A nanobody against a bacterial DUF86 protein

An aspartate on a helix of the target, a bacterial DUF86 domain-containing protein, is surrounded by serines and arginines from the starting nanobody's second binding loop, CDR2. More acidic residues lie around it, and CDR3 reaches a nearby hydrophobic patch. All structures and binding changes described here are computed predictions, not laboratory measurements.

The target sequence: MSETHNEARYCRRHIQDMIDYCQKVLSNTEGLDHEAFSTDTLVYDATLRNLELIGEAAIHIPGDLRDAHPEIYWRRFIATRNRLVHGYWGIDDDVIWDVIRTDVPRLLPELRNLLNEVNKESG

The starting nanobody: QVQLQESGGGLVQPGGSLRLSCAASGFPLSFLTHRWYRQAPGEEREFVAFISSSRGRTNYADSVKGRFTISRDNGKNTLYLQMNSLKPEDTAVYFCVAYRFGRVLSWGQGTQVTVSS

Folding the sequences together gives this model.
């Protein structure tokens, strides 16, 4: 019981971190079209950092919890993080833009639902 | 490391057409975003056209919409600007520019387009 509460708190922390980083990506890119984003060095750097942090937090969520929630694209965000950390070769601007415009907006409400479930189950 | 070289400029009459080329070496164009800019004597550099990386999405300055088309041939590693219905106000040096991660990676040296009767 004590170990289960600690595991839930650990999971809630990482889910909340993912939510916070998603919110930063959306707020920092608000109002930008693709052309404007792709020439804004400051926003681009902040976005890449936040995408990396989303994937990093996802790695720390237990595998069985991730497997129980296949509606969340865990592997896509972890793979994005891995590409950002380990290689320039496989990353192009359209992939980053698509993650910002499609994947992050989809992820955020799914994470909020997950956080609510974890909060209810642990009380 | 990316080197860009424009060509295809010249003198053309109003209503005429030109196709500019921008040959790239040192890096695949399909991973970069690209722009054409132009600069008339005594004026600030002006955005003309944008093409995104792998998906090839485009955007244009209002002054050239419907007349200019940006495109890319990944097999030749070359960017193009097809310019139709040319007007005297299109007279400028035209530059291709590559961006990566929000930063200018390389500029071409420019090619002169002169539209004169």
């Amino acid at each position: 019981m004590s170990e289960t509460h600690n595991e839930a708190r650990y999971c809630r922390r990482h889910i909340q971190d993912m939510i916070d980083y998603c919110q930063k990506v959306l707020s920092n890119t608000e109002g930008l079209d693709h052309e404007a984003f792709s020439t804004d060095t400051l926003v681009y750097d902040a976005t890449l950092r936040n995408l990396e942090l989303i994937g990093e937090a996802a790695i720390h969520i237990p595998g069985d919890l991730r497997d129980a929630h296949p509606e969340i694209y865990w592997r896509r965000f972890i793979a994005t993080r891995n590409r950002l950390v380990h290689g320039y070769w496989g990353i192009d601007d359209d992939v980053i833009w698509d993650v910002i415009r499609t994947d992050v907006p989809r992820l955020l409400p799914e994470l909020r639902n997950l956080l609510n479930e974890v909060n209810k189950e642990s009380g | 490391q990316v080197q860009l070289q424009e060509s295809g400029g010249g003198l053309v009459q109003p209503g005429g057409s030109l196709r500019l080329s921008c040959a790239a070496s040192g890096f695949p164009l399909s991973f970069l975003t690209h722009r054409w800019y132009r600069q008339a004597p005594g004026e600030e550099r002006e955005f003309v056209a944008f093409i995104s990386s792998s998906r090839g999405r485009t955007n244009y300055a209002d002054s050239v919409k419907g007349r200019f088309t940006i495109s890319r041939d990944n097999g030749k590693n070359t960017l193009y600007l097809q310019m139709n219905s040319l007007k005297p106000e299109d007279t400028a040096v035209y530059f291709c520019v590559a961006y990566r991660f929000g930063r200018v990676l390389s500029w071409g040296q420019g090619t002169q387009v002169t539209v004169s009767s």

Numbering is sequential along each chain and follows no antibody scheme. Each trial makes replacements in the parent sequence, the best binder so far, and they carry forward only if the prediction improves.

In CDR3, Arg103 rests on target Thr41 and forms a salt bridge with target Asp45. How does R103H compare with the parent sequence in predicted affinity? It matches it closely. Histidine still touches Thr41 and hydrogen-bonds to Asp45, so a full positive charge seems unnecessary here.

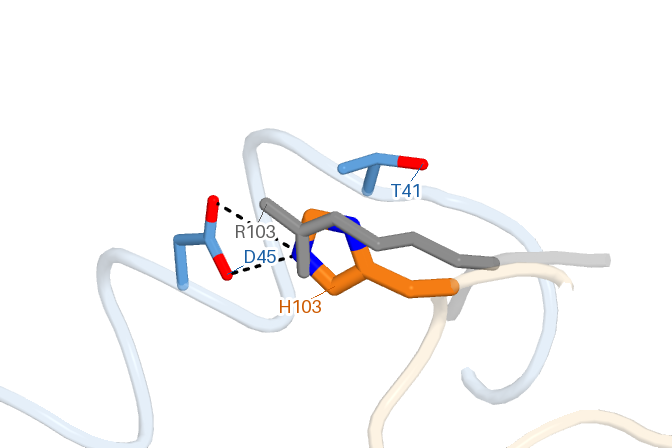
R103H beside target Thr41 and Asp45, with the old side chain gray, the new one orange and target residues blue. These views use one predicted model apiece and draw its polar contacts as dashes; some don't hold up in repeat predictions, and the text doesn't count them.

The binder's Phe50, in CDR2, lies against target His34 and Glu35. Following F50D, how does modelled binding compare? It is far worse, with no reliable placement on the target. Aspartate removes an aromatic surface and probably repels Glu35.

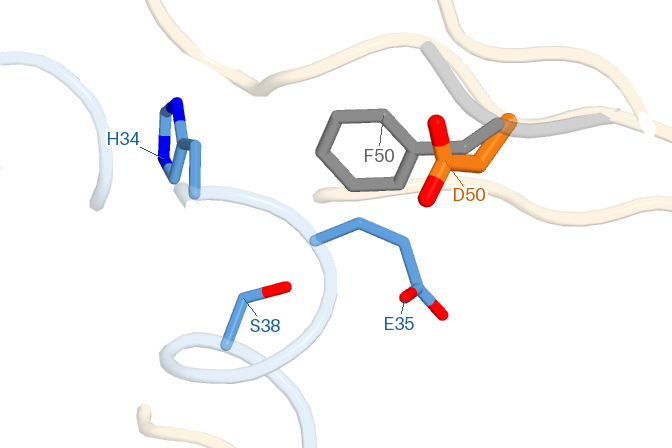
F50D laid onto the parent's pose, near target His34, Glu35 and Ser38.

Ser52 of CDR2 hydrogen-bonds to the helical aspartate, target Asp94. Is S52G predicted to bind more tightly? No, less tightly. Glycine only grazes Asp94, and binder Arg57 loses its salt bridge to that residue. A new bond to Asp94 from the backbone of binder Gly56 apparently cannot compensate.

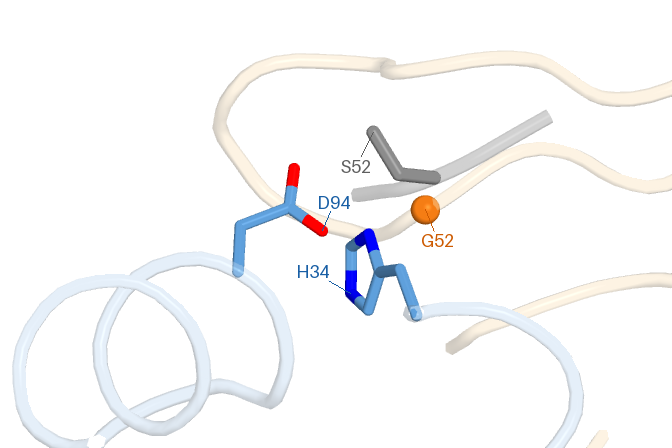
S52G with target His34 and Asp94.

Phe101 in CDR3 sits on the hydrophobic patch of target Tyr44, Leu48, Tyr88 and Ile91. Where does F101G leave the predicted affinity? About level with the parent sequence, which stays. Glycine merely brushes target Tyr44, Asp45 and Asp93, suggesting that the ring brings little net benefit despite its packing.

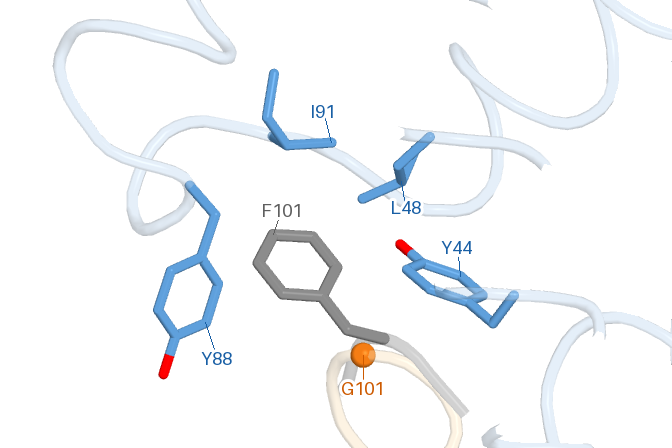
F101G with target Tyr44, Leu48, Tyr88 and Ile91.

Arg35 in CDR1 pairs with target Glu35, hydrogen-bonds to its backbone and to target Ser38, and touches target Thr39. After R35N, how does the binder fare? It is predicted to bind better, and R35N joins the parent sequence. Asparagine hydrogen-bonds to Glu35, while binder Gly102 gains a backbone-to-backbone bond with Ser38. The shorter side chain may let CDR3 settle closer.

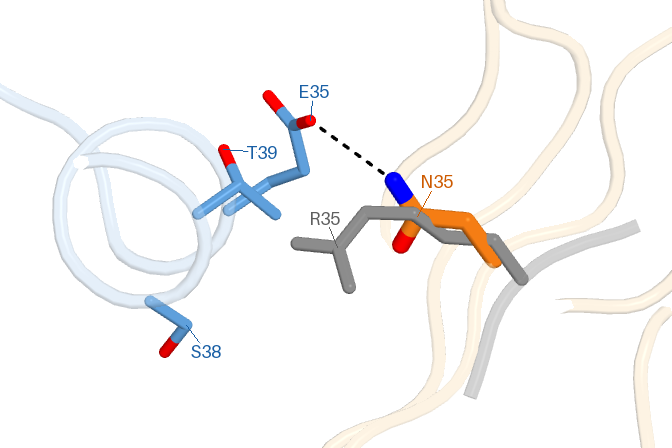
R35N with target Glu35, Ser38 and Thr39.

In CDR2, Ser54 hydrogen-bonds to target Asp92 and, through its backbone, to target Asp94, which binder Gly56 just reaches. Do S54D and G56Y together tighten predicted binding? No, they weaken it greatly, and no dependable complex emerges. Charge repulsion or crowding by tyrosine could be responsible, but neither replacement is tested alone.

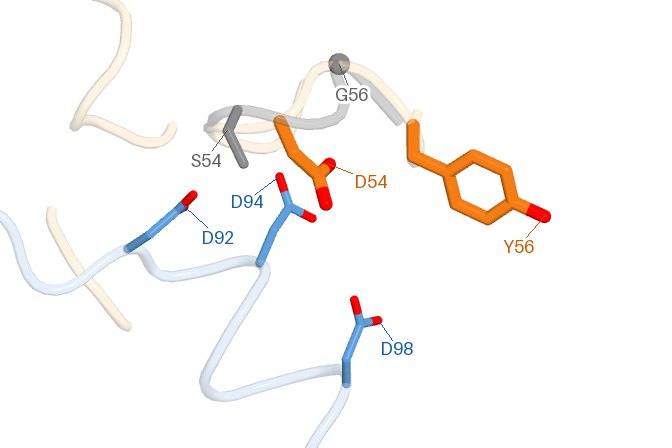
S54D and G56Y laid onto the parent's pose, near target Asp92, Asp94 and Asp98.

Binder Ser30, in CDR1, has no lasting target contact, while Ser52 bonds to target Asp94. How does S30D with S52E compare in expected affinity? It falls far short, leaving the binding position uncertain. Glutamate beside Asp94 is the likelier cause, though both replacements add negative charge against an acidic site.

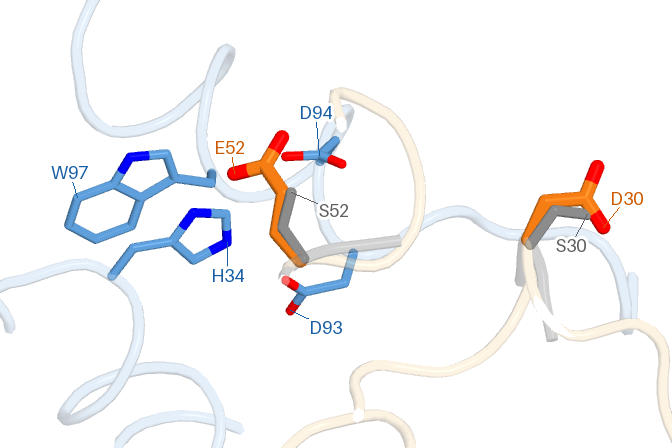
S30D and S52E laid onto the parent's pose, with target His34, Asp93, Asp94 and Trp97.

Arg57 of CDR2 forms salt bridges with target Asp94 and Asp98. Following R57Y, how does computed binding compare? It is comparable, so arginine stays. Tyrosine leans on target His34, and binder Thr33 gains a hydrogen bond to target Asp93. These contacts may offset the lost salt bridges.

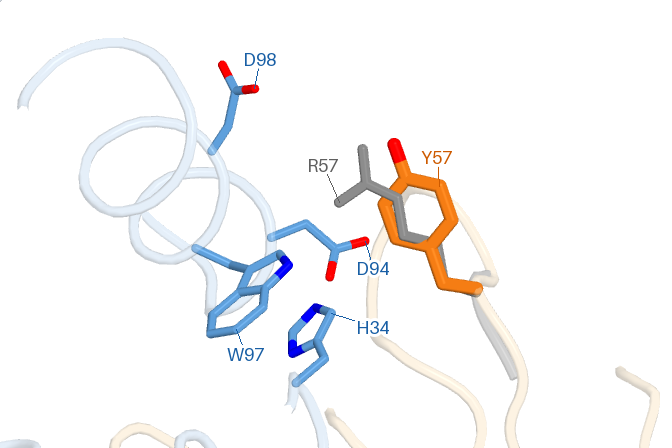
R57Y with target His34, Asp94, Trp97 and Asp98.

Thr33 in CDR1 touches target Ser38 and Asp93, and binder Ser52 bonds to target Asp94. Is T33L with S52G expected to bind more tightly? No, far less tightly. Leucine keeps threonine's neighbours, but glycine hardly reaches Asp94, and binder Ser53 and Arg57 lose polar contacts with it. The earlier S52G result suggests that glycine explains at least part of the loss.

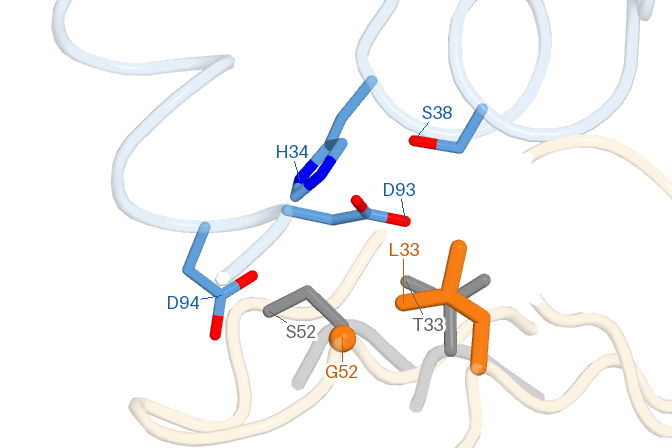
T33L and S52G with target His34, Ser38, Asp93 and Asp94.

Arg55 of CDR2 lies against target Asp94, bonds to it through the backbone and pairs with target Asp98. Binder Phe101 now covers target Tyr44, Leu48 and Ile91. How does R55F with F101G compare in predicted affinity? It outperforms the parent sequence, and both replacements are kept. Phe55 preserves the Asp94 contacts without the Asp98 bridge, while binder Arg57 loses its bridge to Asp94. The Gly101 backbone and binder Thr33 now hydrogen-bond to target Asp93, which may outweigh those losses. This trial alone cannot divide the credit.

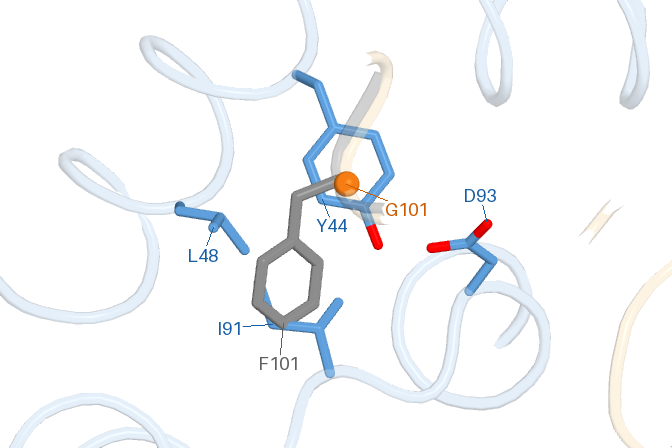
F101G with target Tyr44, Leu48, Ile91 and Asp93.

Binder Thr33 and Gly101 both bond to target Asp93, and Thr33 also touches target Ser38. After T33L and G101F, how does modelled binding compare? It is far worse, without a trustworthy docked arrangement. Leucine lacks threonine's hydroxyl, and the two larger side chains may disturb the fit around Asp93.

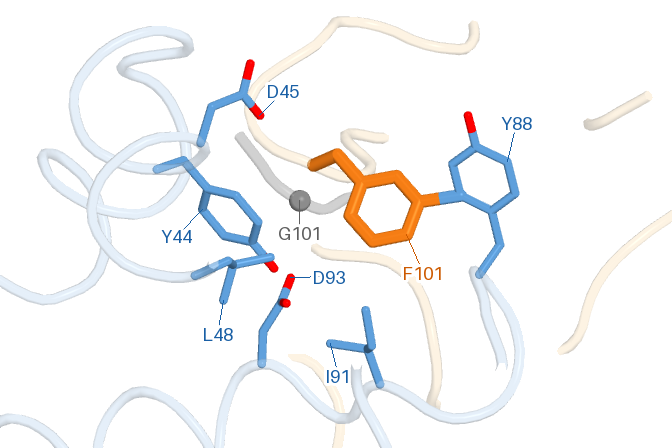
G101F with target Tyr44, Asp45, Leu48, Tyr88, Ile91 and Asp93.

Does G101F alone, replacing the glycine whose backbone bonds to target Asp93, tighten predicted binding? No, it weakens it. The ring returns to target Tyr44, Leu48 and Ile91, but binder positions 33 and 101 lose their hydrogen bonds to Asp93. Glycine therefore helps in this parent sequence, perhaps by permitting those bonds. It made little difference in the starting design, so its value appears to depend on its surroundings.

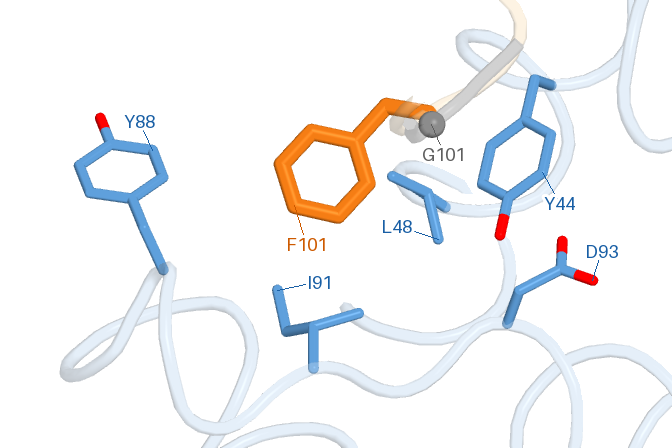
G101F with target Tyr44, Leu48, Tyr88, Ile91 and Asp93.

Binder Ser52 still hydrogen-bonds to target Asp94. How does S52L compare in computed affinity? It falls far below the parent sequence and finds no convincing position. Leucine's side chain cannot make that bond and is probably too bulky for the space.

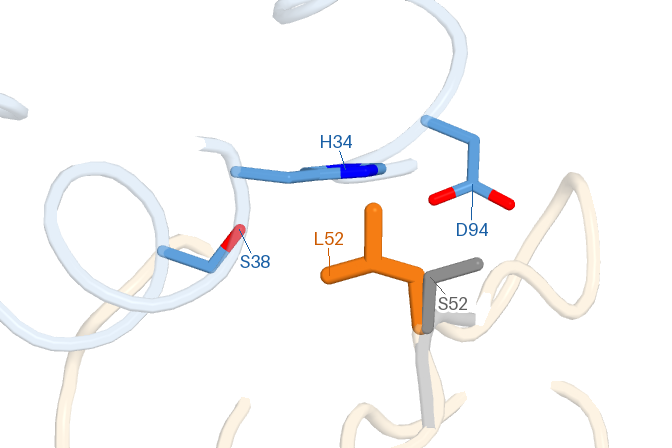
S52L laid onto the parent's pose, near target His34, Ser38 and Asp94.

Near the bond between binder Ser52 and target Asp94, binder Arg57 pairs with target Asp98. Following S52L and R57S together, how does predicted binding compare? It is far worse, and the complex is uncertain. Shortening residue 57 does not rescue the leucine, and its own effect cannot be separated.

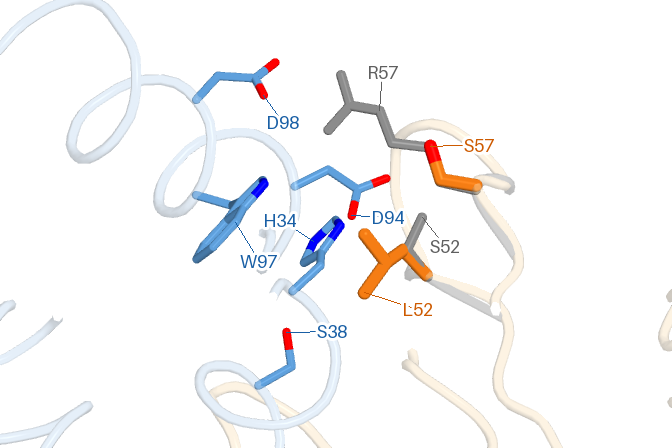
S52L and R57S laid onto the parent's pose, near target His34, Asp94, Trp97 and Asp98.

Binder Arg57 bridges to target Asp98, and the Gly101 backbone bonds to target Asp93. Is R57Y with G101W predicted to bind more tightly? No, much less tightly. Tyrosine meets target His34. Tryptophan lies on target Tyr44 and Ile91, bonds to the Ile91 backbone and retains the Asp93 bond. These contacts do not readily explain the drop. Possibly Arg57 matters more now that binder residue 55 no longer pairs with Asp98.

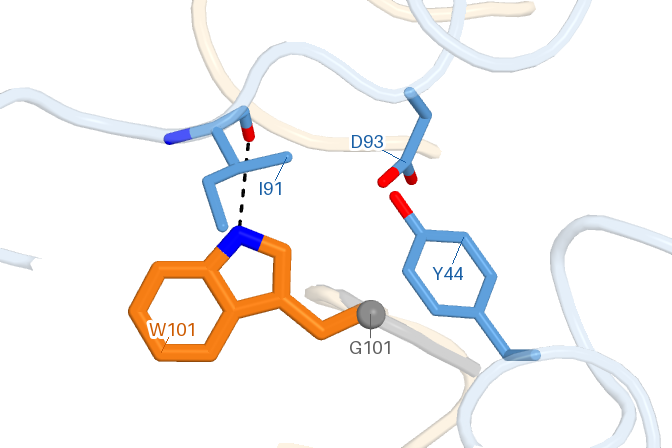
G101W with target Tyr44, Ile91 and Asp93.

Binder Ser52 engages target Asp94, while binder Arg103 meets target Thr41 and Asp45. Where do S52N and R103H leave the expected affinity? Far short of the parent sequence, with no settled binding mode. R103H was tolerated earlier, so suspicion falls on asparagine, which is polar but may be too large at position 52.

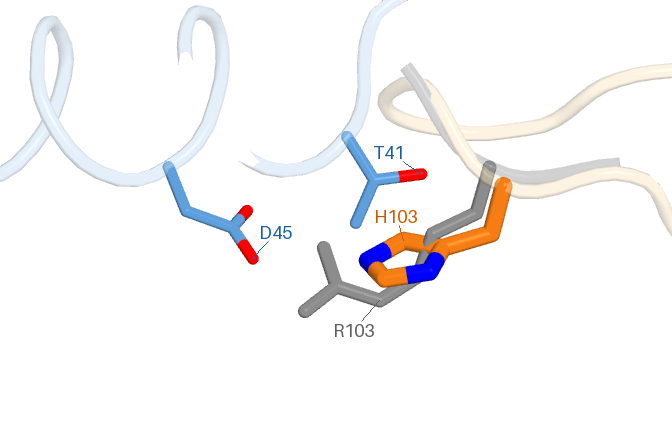
R103H with target Thr41 and Asp45.

Tyr99 of CDR3 rests against target Thr39. After Y99F, how does the binder compare? It is predicted to bind better, and Y99F enters the parent sequence. Phenylalanine touches the same threonine, so contacts alone do not explain the gain. It may avoid the cost of burying a hydroxyl that has no bonding partner on the target.

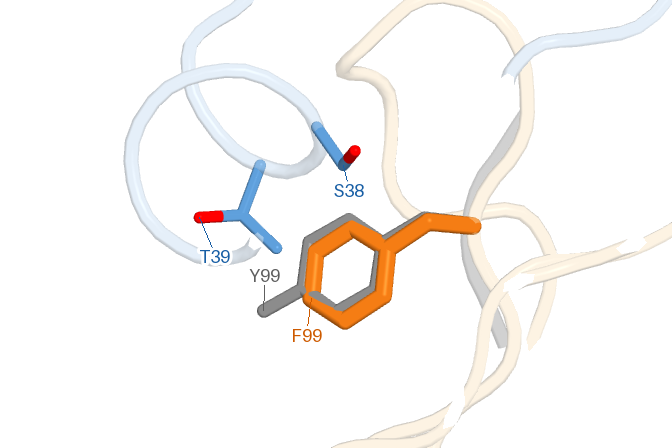
Y99F with target Ser38 and Thr39.

Arg100 in CDR3 hydrogen-bonds to the backbone of target Tyr88, Trp89 and Ile91, and lies against the two aromatic residues. Does R100Y tighten modelled binding? No, it weakens it sharply, and the nanobody cannot be placed with confidence. Tyrosine probably cannot reproduce the way arginine donates hydrogen bonds along a stretch of backbone.

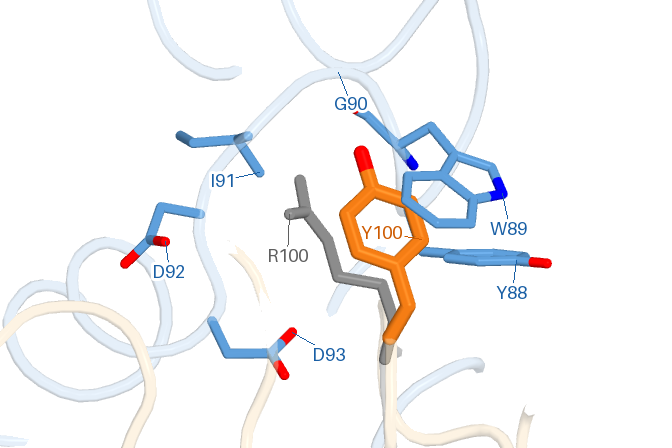
R100Y laid onto the parent's pose, beside target residues Tyr88 through Asp93.

Binder Phe50 still covers target His34 and Glu35. How does F50A compare in predicted affinity? It falls far short, with no reliable complex. Alanine adds no charge, so this result and F50D together suggest that the ring's packing itself matters.

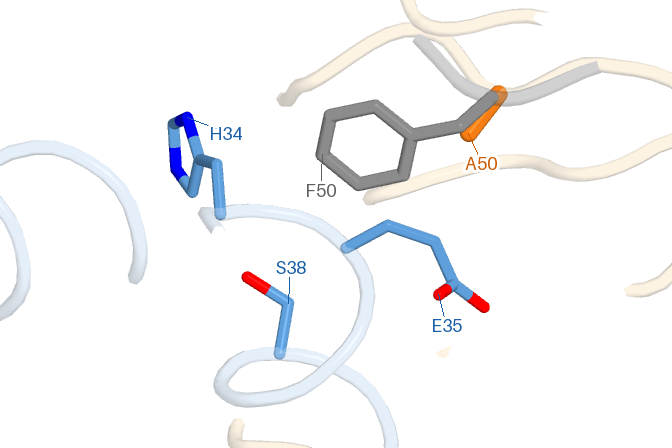
F50A laid onto the parent's pose, near target His34, Glu35 and Ser38.

The best design overall carries R35N, R55F, Y99F and F101G. It is predicted to bind far better than the starting nanobody, with a confidently modelled interface.

Its sequence: QVQLQESGGGLVQPGGSLRLSCAASGFPLSFLTHNWYRQAPGEEREFVAFISSSFGRTNYADSVKGRFTISRDNGKNTLYLQMNSLKPEDTAVYFCVAFRGGRVLSWGQGTQVTVSS

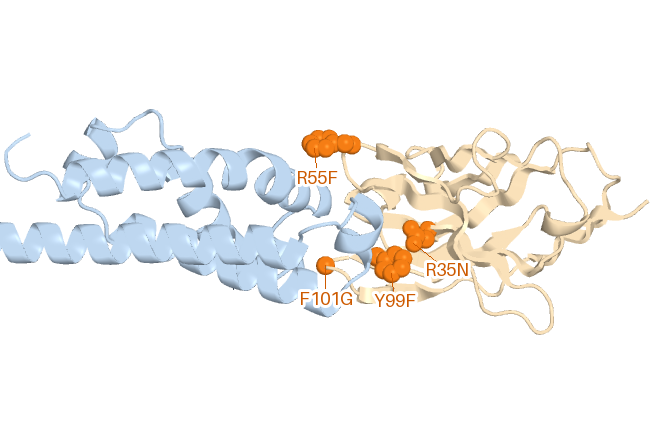
The final complex, with the target pale blue, the binder pale orange and side chains that differ from the start as orange spheres.

The predictions favor a binder that meets target Asp92 and Asp94 with small hydrogen-bond donors, supplied here by Ser52, Ser53, Ser54 and the CDR2 backbone. Every variant that replaces Ser52 fares worse. They also favor the binder's aromatic Phe50 against target His34 and Glu35, and its Arg100 along the target backbone at Tyr88, Trp89 and Ile91.

Elsewhere in the binder, the predictions prefer trimmed side chains: asparagine at 35, phenylalanine at 99 and, alongside Asn35 and Phe55, glycine at 101, which joins Thr33 in bonding to target Asp93. Positions 57 and 103 tolerate tyrosine and histidine respectively, at least in earlier parent sequences. The predictions argue against acidic replacements in CDR2, extra bulk at 52, and loss of the ring at 50 or the arginine at 100. Leucine at 33 also looks risky, though it is only tested in combination.